User: One phenylalanine on a loop of ribosomal protein S17 from Pseudogymnoascus seems to sit at the centre of the site where a nanobody is modelled to bind. I would like to learn which changes in the nanobody help there. These are the sequences, each counted straight along the chain as shown, not by an antibody numbering scheme.

Target, possibly one domain of the full protein: MSAPQSRVINAVVLTAGLMQKTVKVRIGGQKWNKHVRKYFNYPQTVLVHDPRSSLRAGDIIEISSGWRVSKSVRHVVSRIIAPFGEPIEARPSVMTEVERLEERRLKKEAKQLRRAKIGTEEKIEENA

Starting nanobody, the binder: QVQLQESGGGLVQAGGSLRLSCAASGNSFSFDIMGWYRQAPGKEREFVAGIYEDEPFYADSVKGRFTISRDNAKNTVYLQMNSLKPEDTAVYYCAALILELSRTYWGQGTQVTVSS

Predicted starting complex, target first:
């Protein structure tokens, strides 16, 4: 039927600009405490891919799971819910899923072309 | 009209402390984020600290030295600045976000000068 779906999570950007195309975010969450029978804050911090460096500290954003960039970066920004500081119009646009997939496709094609070129050069040298 | 008023800036020796306050008026909404930016001469405005609900977050350059807090009853955010360094010299701006309006409001700034 449908493909497995990535989870969509709201988050607050804690730091931006310290790592290339990666931000640190807090997932605003609540944890049920069964003894007091109420929720209390339970923040978690994750690294999120920001391919165009669109995010700024304090932004309220939506992130998607299931986009692995490295061992420690497994989320990507999907949209800015509310910008903090710099207005959205002044920023690079958030890269869409279609754009991210196309970027990966182009990188893969470039790698394949380089491999094919190296293989052809090796064949020419062998036959010379 | 939402107005943010900073106070508590001034001149201090390196290693010293200052406490900034920012009081919000002219609104009936809760702010989703309150925080601080700063701008040194010839540099772009940079993030310092913010607080989302009761959860603070900081720029790496100030982590462990600065503490942000808020008093929701007074619509006031505070920045306790300890172990100040000359590179902390800047105009400090209060900022507040109302999520429902997708709008950030800014104060006029307060000067902090840290002498060596």
């Amino acid at each position: 039927m449908s493909a497995p779906q990535s989870r969509v999570i709201n988050a607050v950007v804690l730091t931006a600009g310290l790592m290339q195309k990666t931000v640190k975010v807090r997932i605003g969450g609540q944890k049920w405490n069964k003894h007091v029978r109420k929720y209390f804050n339970y923040p978690q911090t994750v690294l999120v891919h920001d391919p165009r460096s669109s995010l700024r500290a304090g932004d309220i954003i939506e992130i998607s799971s299931g986009w692995r960039v490295s061992k420690s970066v497994r989320h990507v920004v999907s949209r800015i819910i509310a910008p903090f500081g710099e207005p959205i119009e002044a920023r690079p646009s958030v890269m869409t899923e279609v754009e991210r997939l196309e970027e990966r496709r182009l990188k893969k094609e470039a790698k394949q072309l380089r491999r094919a070129k190296i293989g052809t050069e090796e064949k020419i040298e062998e036959n010379a | 009209q939402v107005q943010l008023q900073e106070s508590g800036g001034g001149l201090v020796q390196a290693g010293g402390s200052l406490r900034l306050s920012c009081a919000a008026s002219g609104n009936s909404f809760s702010f989703d984020i309150m925080g601080w930016y700063r701008q040194a001469p010839g540099k772009e405005r940079e993030f310092v600290a913010g607080i989302y609900e009761d959860e603070p977050f900081y720029a790496d350059s100030v982590k462990g030295r600065f503490t942000i807090s808020r008093d929701n009853a007074k619509n006031t955010v505070y920045l306790q600045m300890n172990s100040l360094k000359p590179e902390d010299t800047a105009v400090y701006y209060c900022a507040a976000l109302i999520l429902e309006l997708s709008r950030t409001y800014w104060g006029q700034g307060t000067q902090v000068t840290v002498s060596s």

What surrounds that phenylalanine?

Reply: It is target F84, and in the starting model six binder residues touch it: I33, Y37, F47, A95, L97 and T104. Beside it lies a mostly greasy strand surface, with target V12, L14, G58, I60 and A82, edged by the basic residues K24 and R26. The binder's F57 and Y52, in its second loop, cover V12, and F57 also reaches L14 and G58. No binding has been measured for anything discussed here; the structures and the effects of every edit are computed predictions.

User: Take F57Y/T104H first. F57 lies on target V12, L14 and G58, while the side chain of T104, in the third loop, hydrogen-bonds to the backbone of P83 and G85 and rests on F84. What happens?

Reply: The candidate is far inferior by the score, so the start remains the running best. The model no longer places the binder reliably, which leaves no new contacts to compare. Histidine is bulkier than threonine and may not fit the same spot beside F84, but F57 changed too, so neither replacement can be singled out.

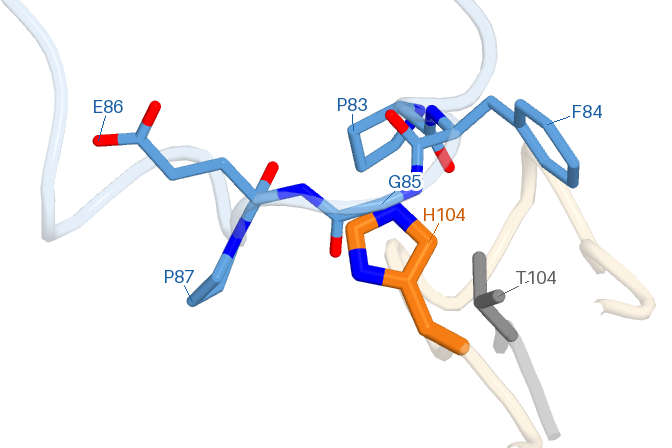
T104H laid onto the earlier design's pose beside target P83, F84 and G85, with the old side chain gray, the new one orange and the target's residues blue. The close-ups each come from a single predicted structure, whose polar contacts are dashed; only those that persist from model to model count as bonds in the text.

User: Now Y52V alone. Y52 is in the second loop, against target V12.

Reply: By the score this one is far inferior to the running best, and it is not carried forward. Here a single replacement accounts for the whole drop. Valine is also greasy but much smaller and has no ring, so it probably covers less of V12. The predicted binding mode becomes unreliable as well, so the lost contact cannot be traced in detail.

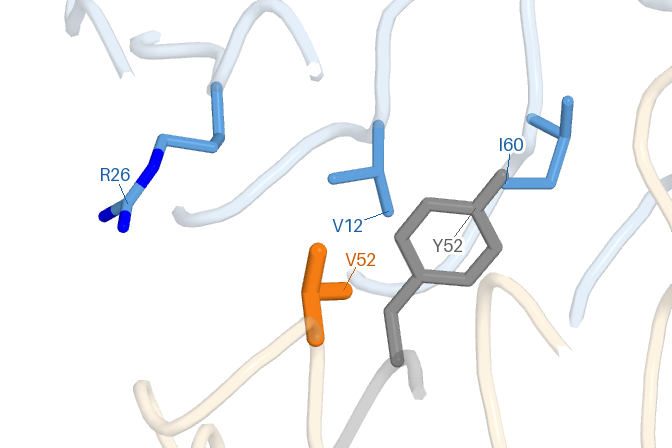
Y52V near target V12, R26 and I60.

User: What about Y58I? Y58 is also in the second loop, but it only just comes near target T15.

Reply: Plainly inferior by the score, though the fall is not among the large ones. The running best stays as it was. So slight a contact with T15 does not explain the loss, and the new model is too uncertain to show what isoleucine does instead. The position matters in the prediction, for a reason the contacts leave open.

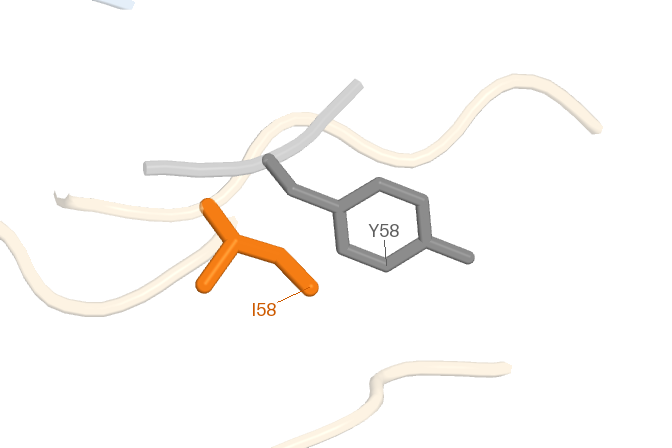
Y58I, with no target residue close enough to be drawn.

User: Next, I33W/E53Q. I33, in the first loop, touches target G58, I60 and F84; E53, in the second, has no lasting contact with the target.

Reply: Far inferior by the score, and the start is still the running best. Tryptophan is much larger than isoleucine, so crowding against G58, I60 and F84 is a plausible cause. That remains a guess, because E53Q came along and the modelled placement is not dependable.

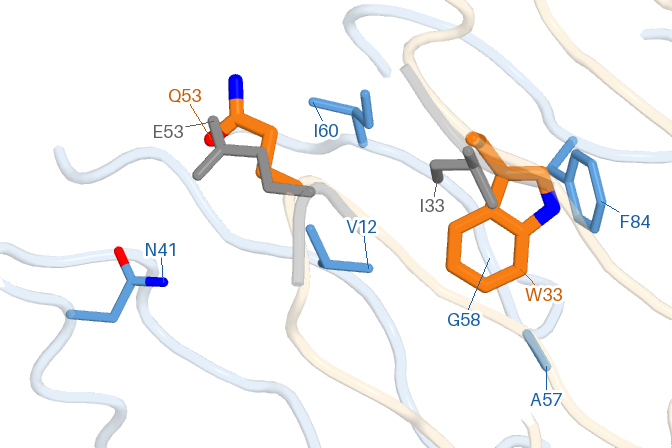
I33W and E53Q laid onto the earlier design's pose, with target G58, I60 and F84 among the residues drawn.

User: And F57R/S102T? This puts a positive charge where F57 covers V12, L14 and G58. S102, in the third loop, has only a marginal contact with target I81.

Reply: The score makes the candidate plainly inferior, and neither replacement is kept. An arginine at 57 would bring charge to a greasy patch with basic K24 and R26 nearby, which is a likely handicap. Still, S102T was made at the same time, and no trustworthy pose shows where either new side chain goes.

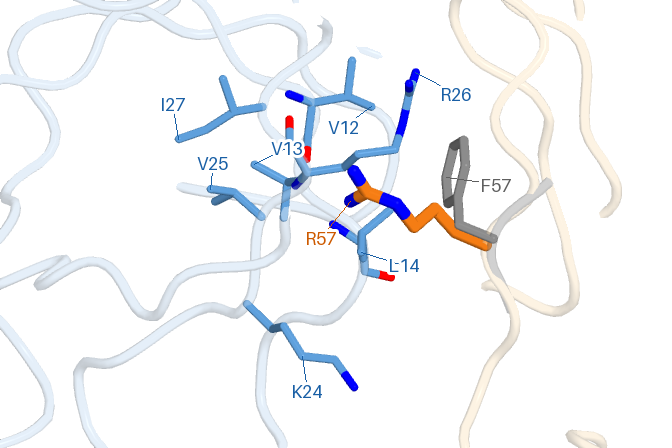
F57R laid onto the earlier design's pose, near target V12, L14, K24 and R26.

User: Consider Y52D/L97Y: an acid in place of the tyrosine on V12, and a tyrosine in place of the third-loop leucine that touches target I60, A82 and F84.

Reply: This candidate is far inferior by the score, leaving the running best unchanged. Aspartate is small and charged, a poor substitute for an aromatic ring against V12. L97Y may add to the damage, but the pair cannot be separated, and the model does not settle on a believable interface.

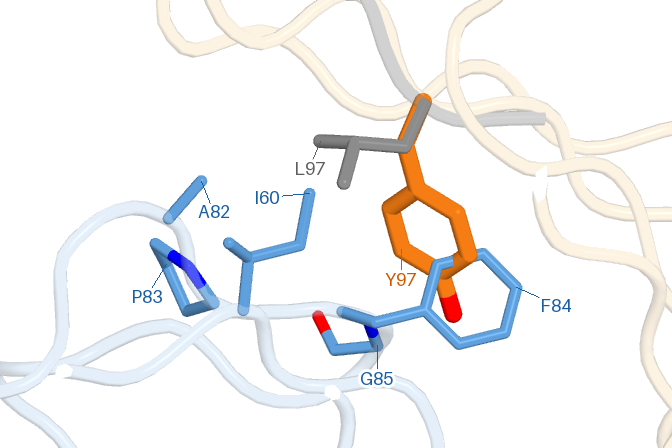
L97Y laid onto the earlier design's pose, near target I60, A82 and F84.

User: E55Y, then. In the second loop, E55 lies against target R26, an acid beside a base. What does tyrosine do there?

Reply: It is plainly superior by the score, and E55Y enters the running best. Y55 keeps the contact with R26 and adds one with L14. The opposite charge is given up, yet the larger aromatic side chain probably compensates by covering greasy L14 as well as R26.

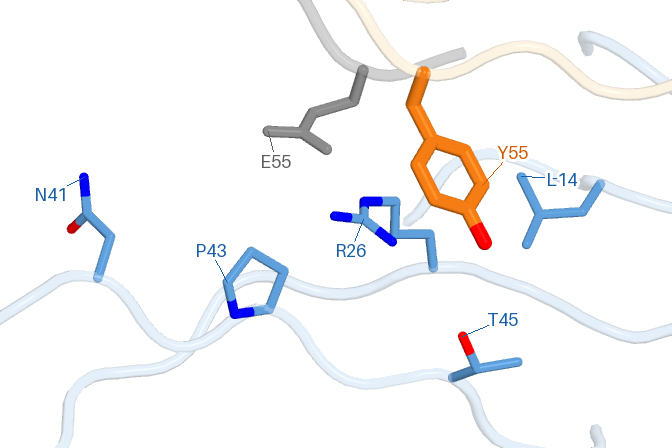
E55Y beside target L14 and R26.

User: With Y55 in place, try G35N/L99F. G35, in the first loop, is only marginally near target F84; L99, in the third, rests on I60.

Reply: Far inferior by the score, so the running best still differs from the start only by E55Y. Both replacements add bulk, and either could disturb the fit. With no dependable pose for the candidate, the contacts cannot say which one does.

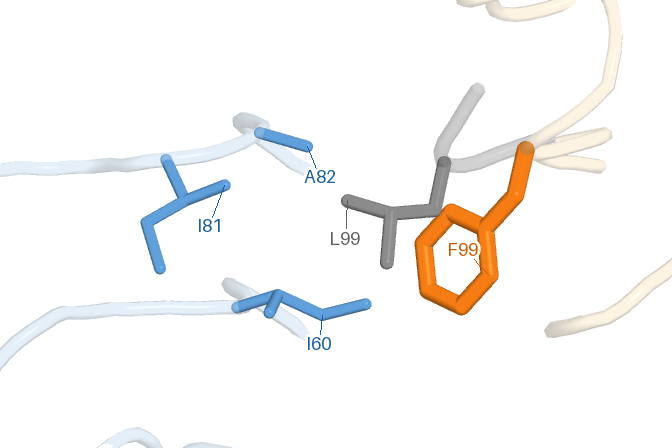
L99F laid onto the earlier design's pose, near target I60, I81 and A82.

User: I33V/S102R trims the first-loop residue on G58, I60 and F84, and puts a long basic side chain where S102 is only loosely near target I81 and A82.

Reply: The pair is plainly superior by the score, and both replacements join E55Y in the running best. V33 still touches I60 and F84 but lets go of G58. R102 ends up near target R79, a like charge that should not help by itself. The slightly smaller valine may simply fit better, though the two changes were never tested apart.

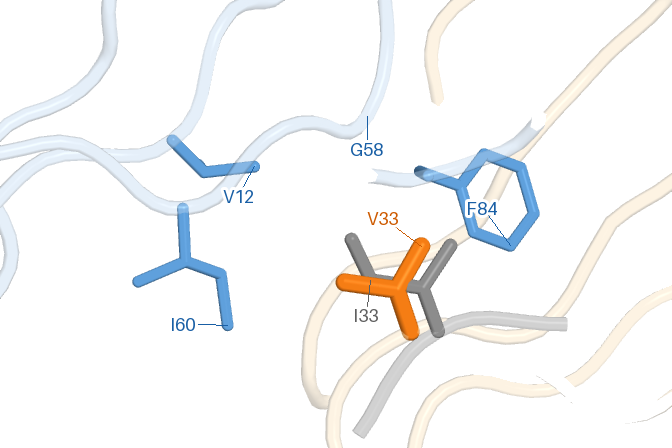
I33V near target G58, I60 and F84.

User: Since R102 sits near a like charge, what about L101Y/R102A? L101, also in the third loop, has no lasting target contact.

Reply: The candidate is level with the running best by the score, so the running best is retained. Y101 still finds no steady partner on the target, while A102 now touches A82. Removing a like-charge neighbour and gaining a small greasy contact might be expected to help, but no net gain is predicted.

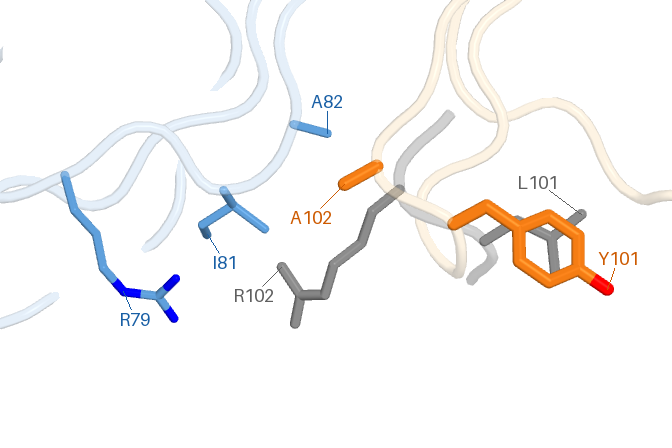
L101Y and R102A near target R79, I81 and A82.

User: Then F57Y/L99G. In the current model F57 touches target L14, A57 and G58, and L99 rests on I60.

Reply: Far inferior by the score; neither replacement is carried forward. Y57 holds L14 and G58 and picks up V12, but loses A57. G99 has no side chain to cover I60 and is only marginally near A82, a likely weakness. Elsewhere the binder's Y37 loses G85 and D60 loses L18, while T104 gains G85. The blame cannot be divided between the two edits.

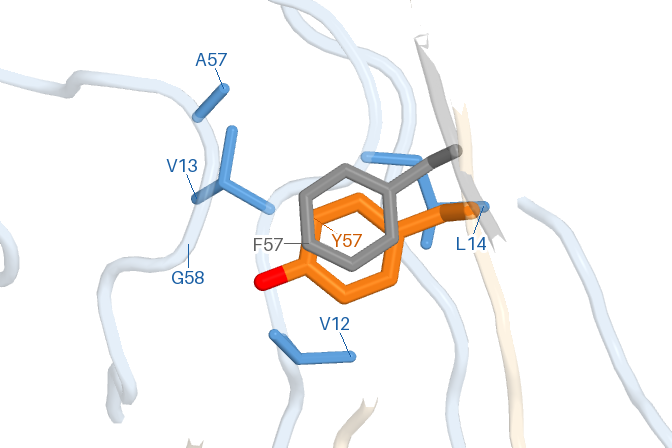
F57Y near target V12, L14, A57 and G58.

User: D54G/L99R now. D54, in the second loop, has no steady target contact, and L99 again lies on greasy I60, this time replaced by a charged residue.

Reply: By the score it is plainly superior, and both replacements are carried forward. R99 keeps I60 and adds I81 and A82, probably because the carbon-rich part of its long side chain can lie along them. G54 still touches nothing lasting. The binder's D32 gains I60, L97 gains P83, and the R102 side chain hydrogen-bonds to the backbone of I80. D54G may contribute too, so L99R does not earn sole credit.

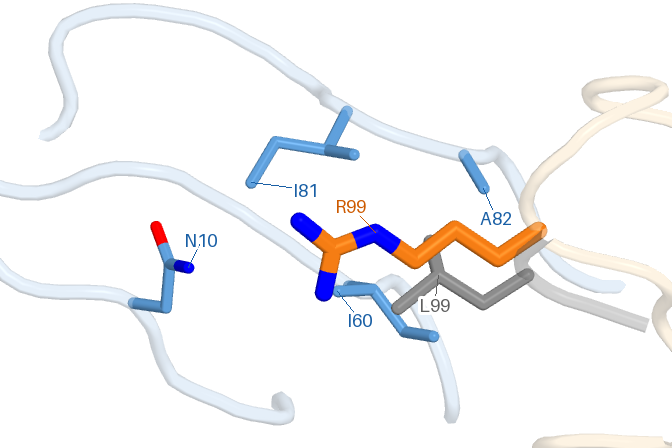
L99R near target I60, I81 and A82.

User: With those in place, F57N alone: a small polar side chain over target L14, A57 and G58.

Reply: Far inferior by the score, and the running best keeps F57. The N57 side chain gains a hydrogen bond to the backbone of L14 and still touches that residue, but A57 and G58 are lost. The binder's Y55 swaps L14 for P43, and R99 lets go of A82. One polar bond apparently does not repay the lost greasy, aromatic cover.

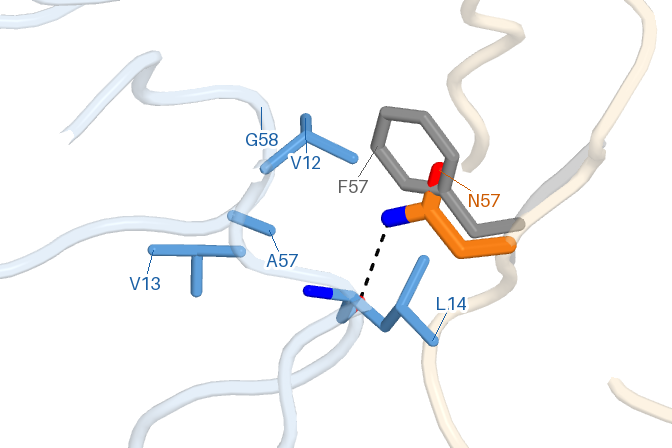
F57N near target L14, A57 and G58.

User: Would a greasy but non-aromatic residue do? The candidate is F57I/Y58L, with Y58 still only marginally near T15.

Reply: It is far inferior by the score, and the running best stands. The whole binder shifts on the target. I57 now meets F84 instead of L14, A57 and G58; L58 has no steady contact; and the binder's D32 and R99 both lose I60. Losing the ring at 57 may contribute, but Y58L changed alongside it.

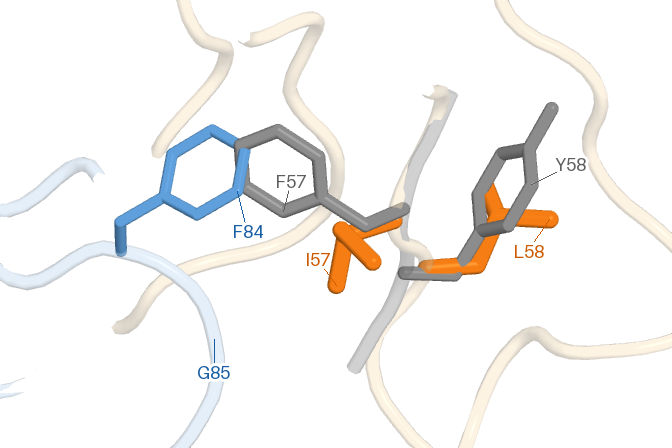
F57I and Y58L, with the old binder laid onto the new pose, near target F84 and G85.

User: F57Q on its own, then: polar like asparagine, but longer.

Reply: Again far inferior by the score, with F57 retained. The extra length does not rescue the polar replacement. Glutamine probably suits the greasy surface of L14 and A57 poorly, although the model offers no reliable pose in which to check its contacts.

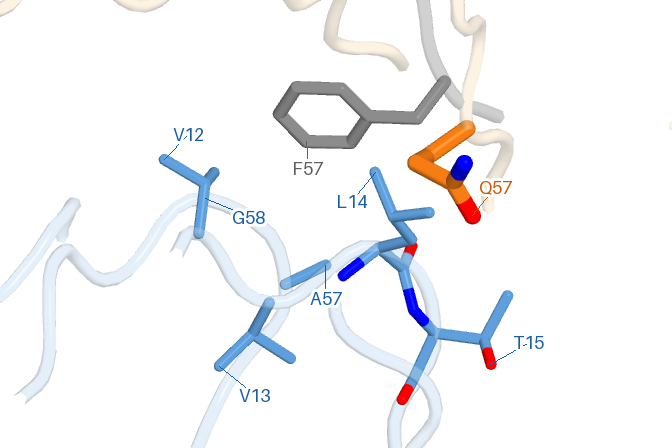
F57Q near target L14, A57 and G58.

User: R102A alone is worth asking about now, since the R102 side chain hydrogen-bonds to the backbone of target I80 and I81.

Reply: It is level with the running best by the score, and R102 is kept. A102 gives up both hydrogen bonds and touches A82, while the binder's R99 loses its own contact with A82. The prediction therefore places little weight on the R102 bonds, perhaps because the small greasy contact offsets them.

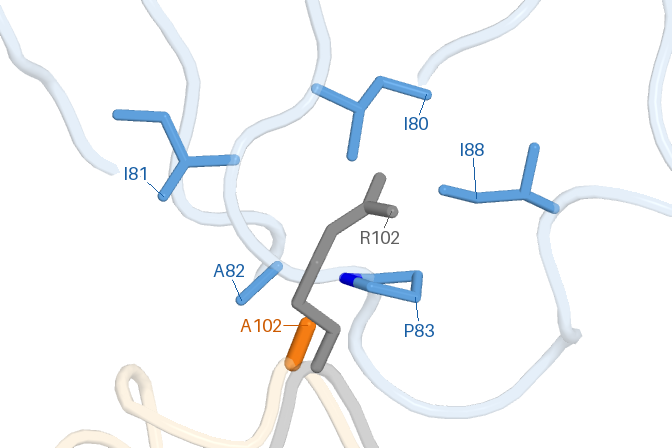
R102A near target I80, I81 and A82.

User: And V33A/Y55R? V33 touches target I60 and F84; Y55 touches L14 and R26.

Reply: Plainly inferior by the score, so neither replacement is adopted. A33 is only marginally near F84 and no longer covers I60. R55 keeps R26, with a hydrogen bond from its own backbone, and gains P43, but loses L14. The binder's Y52 gains I60 and a backbone hydrogen bond to R26, while D32 loses I60 and L97 loses P83. Alanine's small size and arginine's like charge beside R26 are both plausible problems, not separable here.

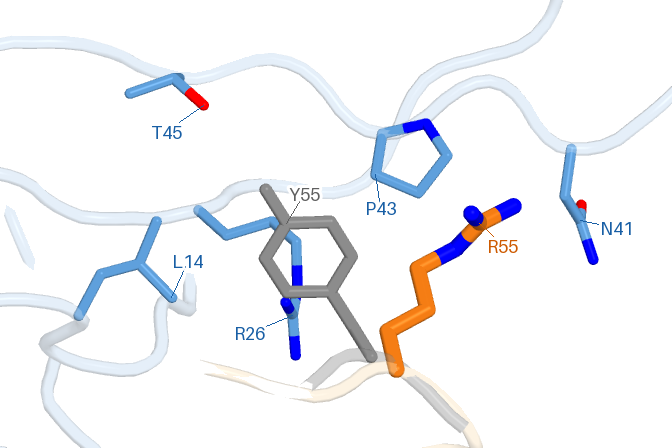
Y55R near target L14, R26 and P43.

User: Which design is best overall, and how does it differ from the start?

Reply: The best is the running best that V33A/Y55R failed to displace. It carries I33V, D54G, E55Y, L99R and S102R, and is far superior to the start by the score, with a confidently predicted interface.

Best nanobody: QVQLQESGGGLVQAGGSLRLSCAASGNSFSFDVMGWYRQAPGKEREFVAGIYEGYPFYADSVKGRFTISRDNAKNTVYLQMNSLKPEDTAVYYCAALIRELRRTYWGQGTQVTVSS

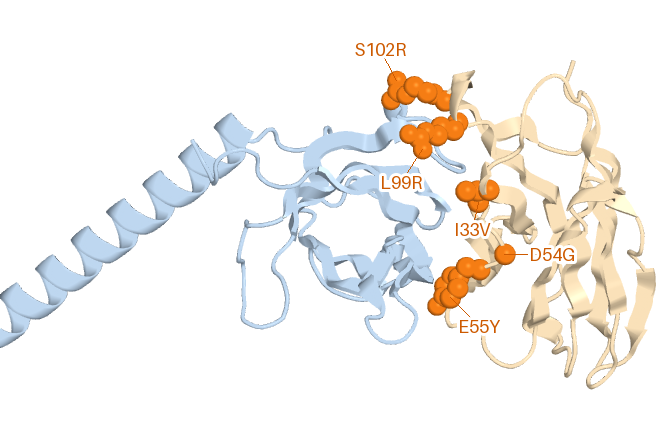
The whole final complex, with the target pale blue, the binder pale orange and the side chains that differ from the start shown as orange spheres.

User: So what does this target want from a binder?

Reply: The predictions favor an aromatic, greasy second loop over the strand surface. F57 is the clearest case: asparagine and glutamine each fail alone, and tyrosine, arginine and isoleucine fail in company. Y52 should stay, since valine alone costs a great deal. Y55 is favored over glutamate for reaching both L14 and R26. Y58 is also best left alone, though its contacts do not say why.

Around target I60 and F84, a mid-sized branched residue is favored at 33. Valine appears in a superior pair, while tryptophan and alanine appear in inferior ones, so the size rule is likely but not isolated. At 99, a long arginine lying along I60, I81 and A82 looks better than leucine, again with a partner change; phenylalanine and glycine came in failing pairs. L97 and T104 touch the F84 loop and are sensibly kept, though their replacements were tried only in combination.

Position 102 is tolerant: arginine and alanine score alike. What to avoid is polar side chains at 57, a small residue at 52, and the assumption that an added hydrogen bond will make up for lost greasy contact.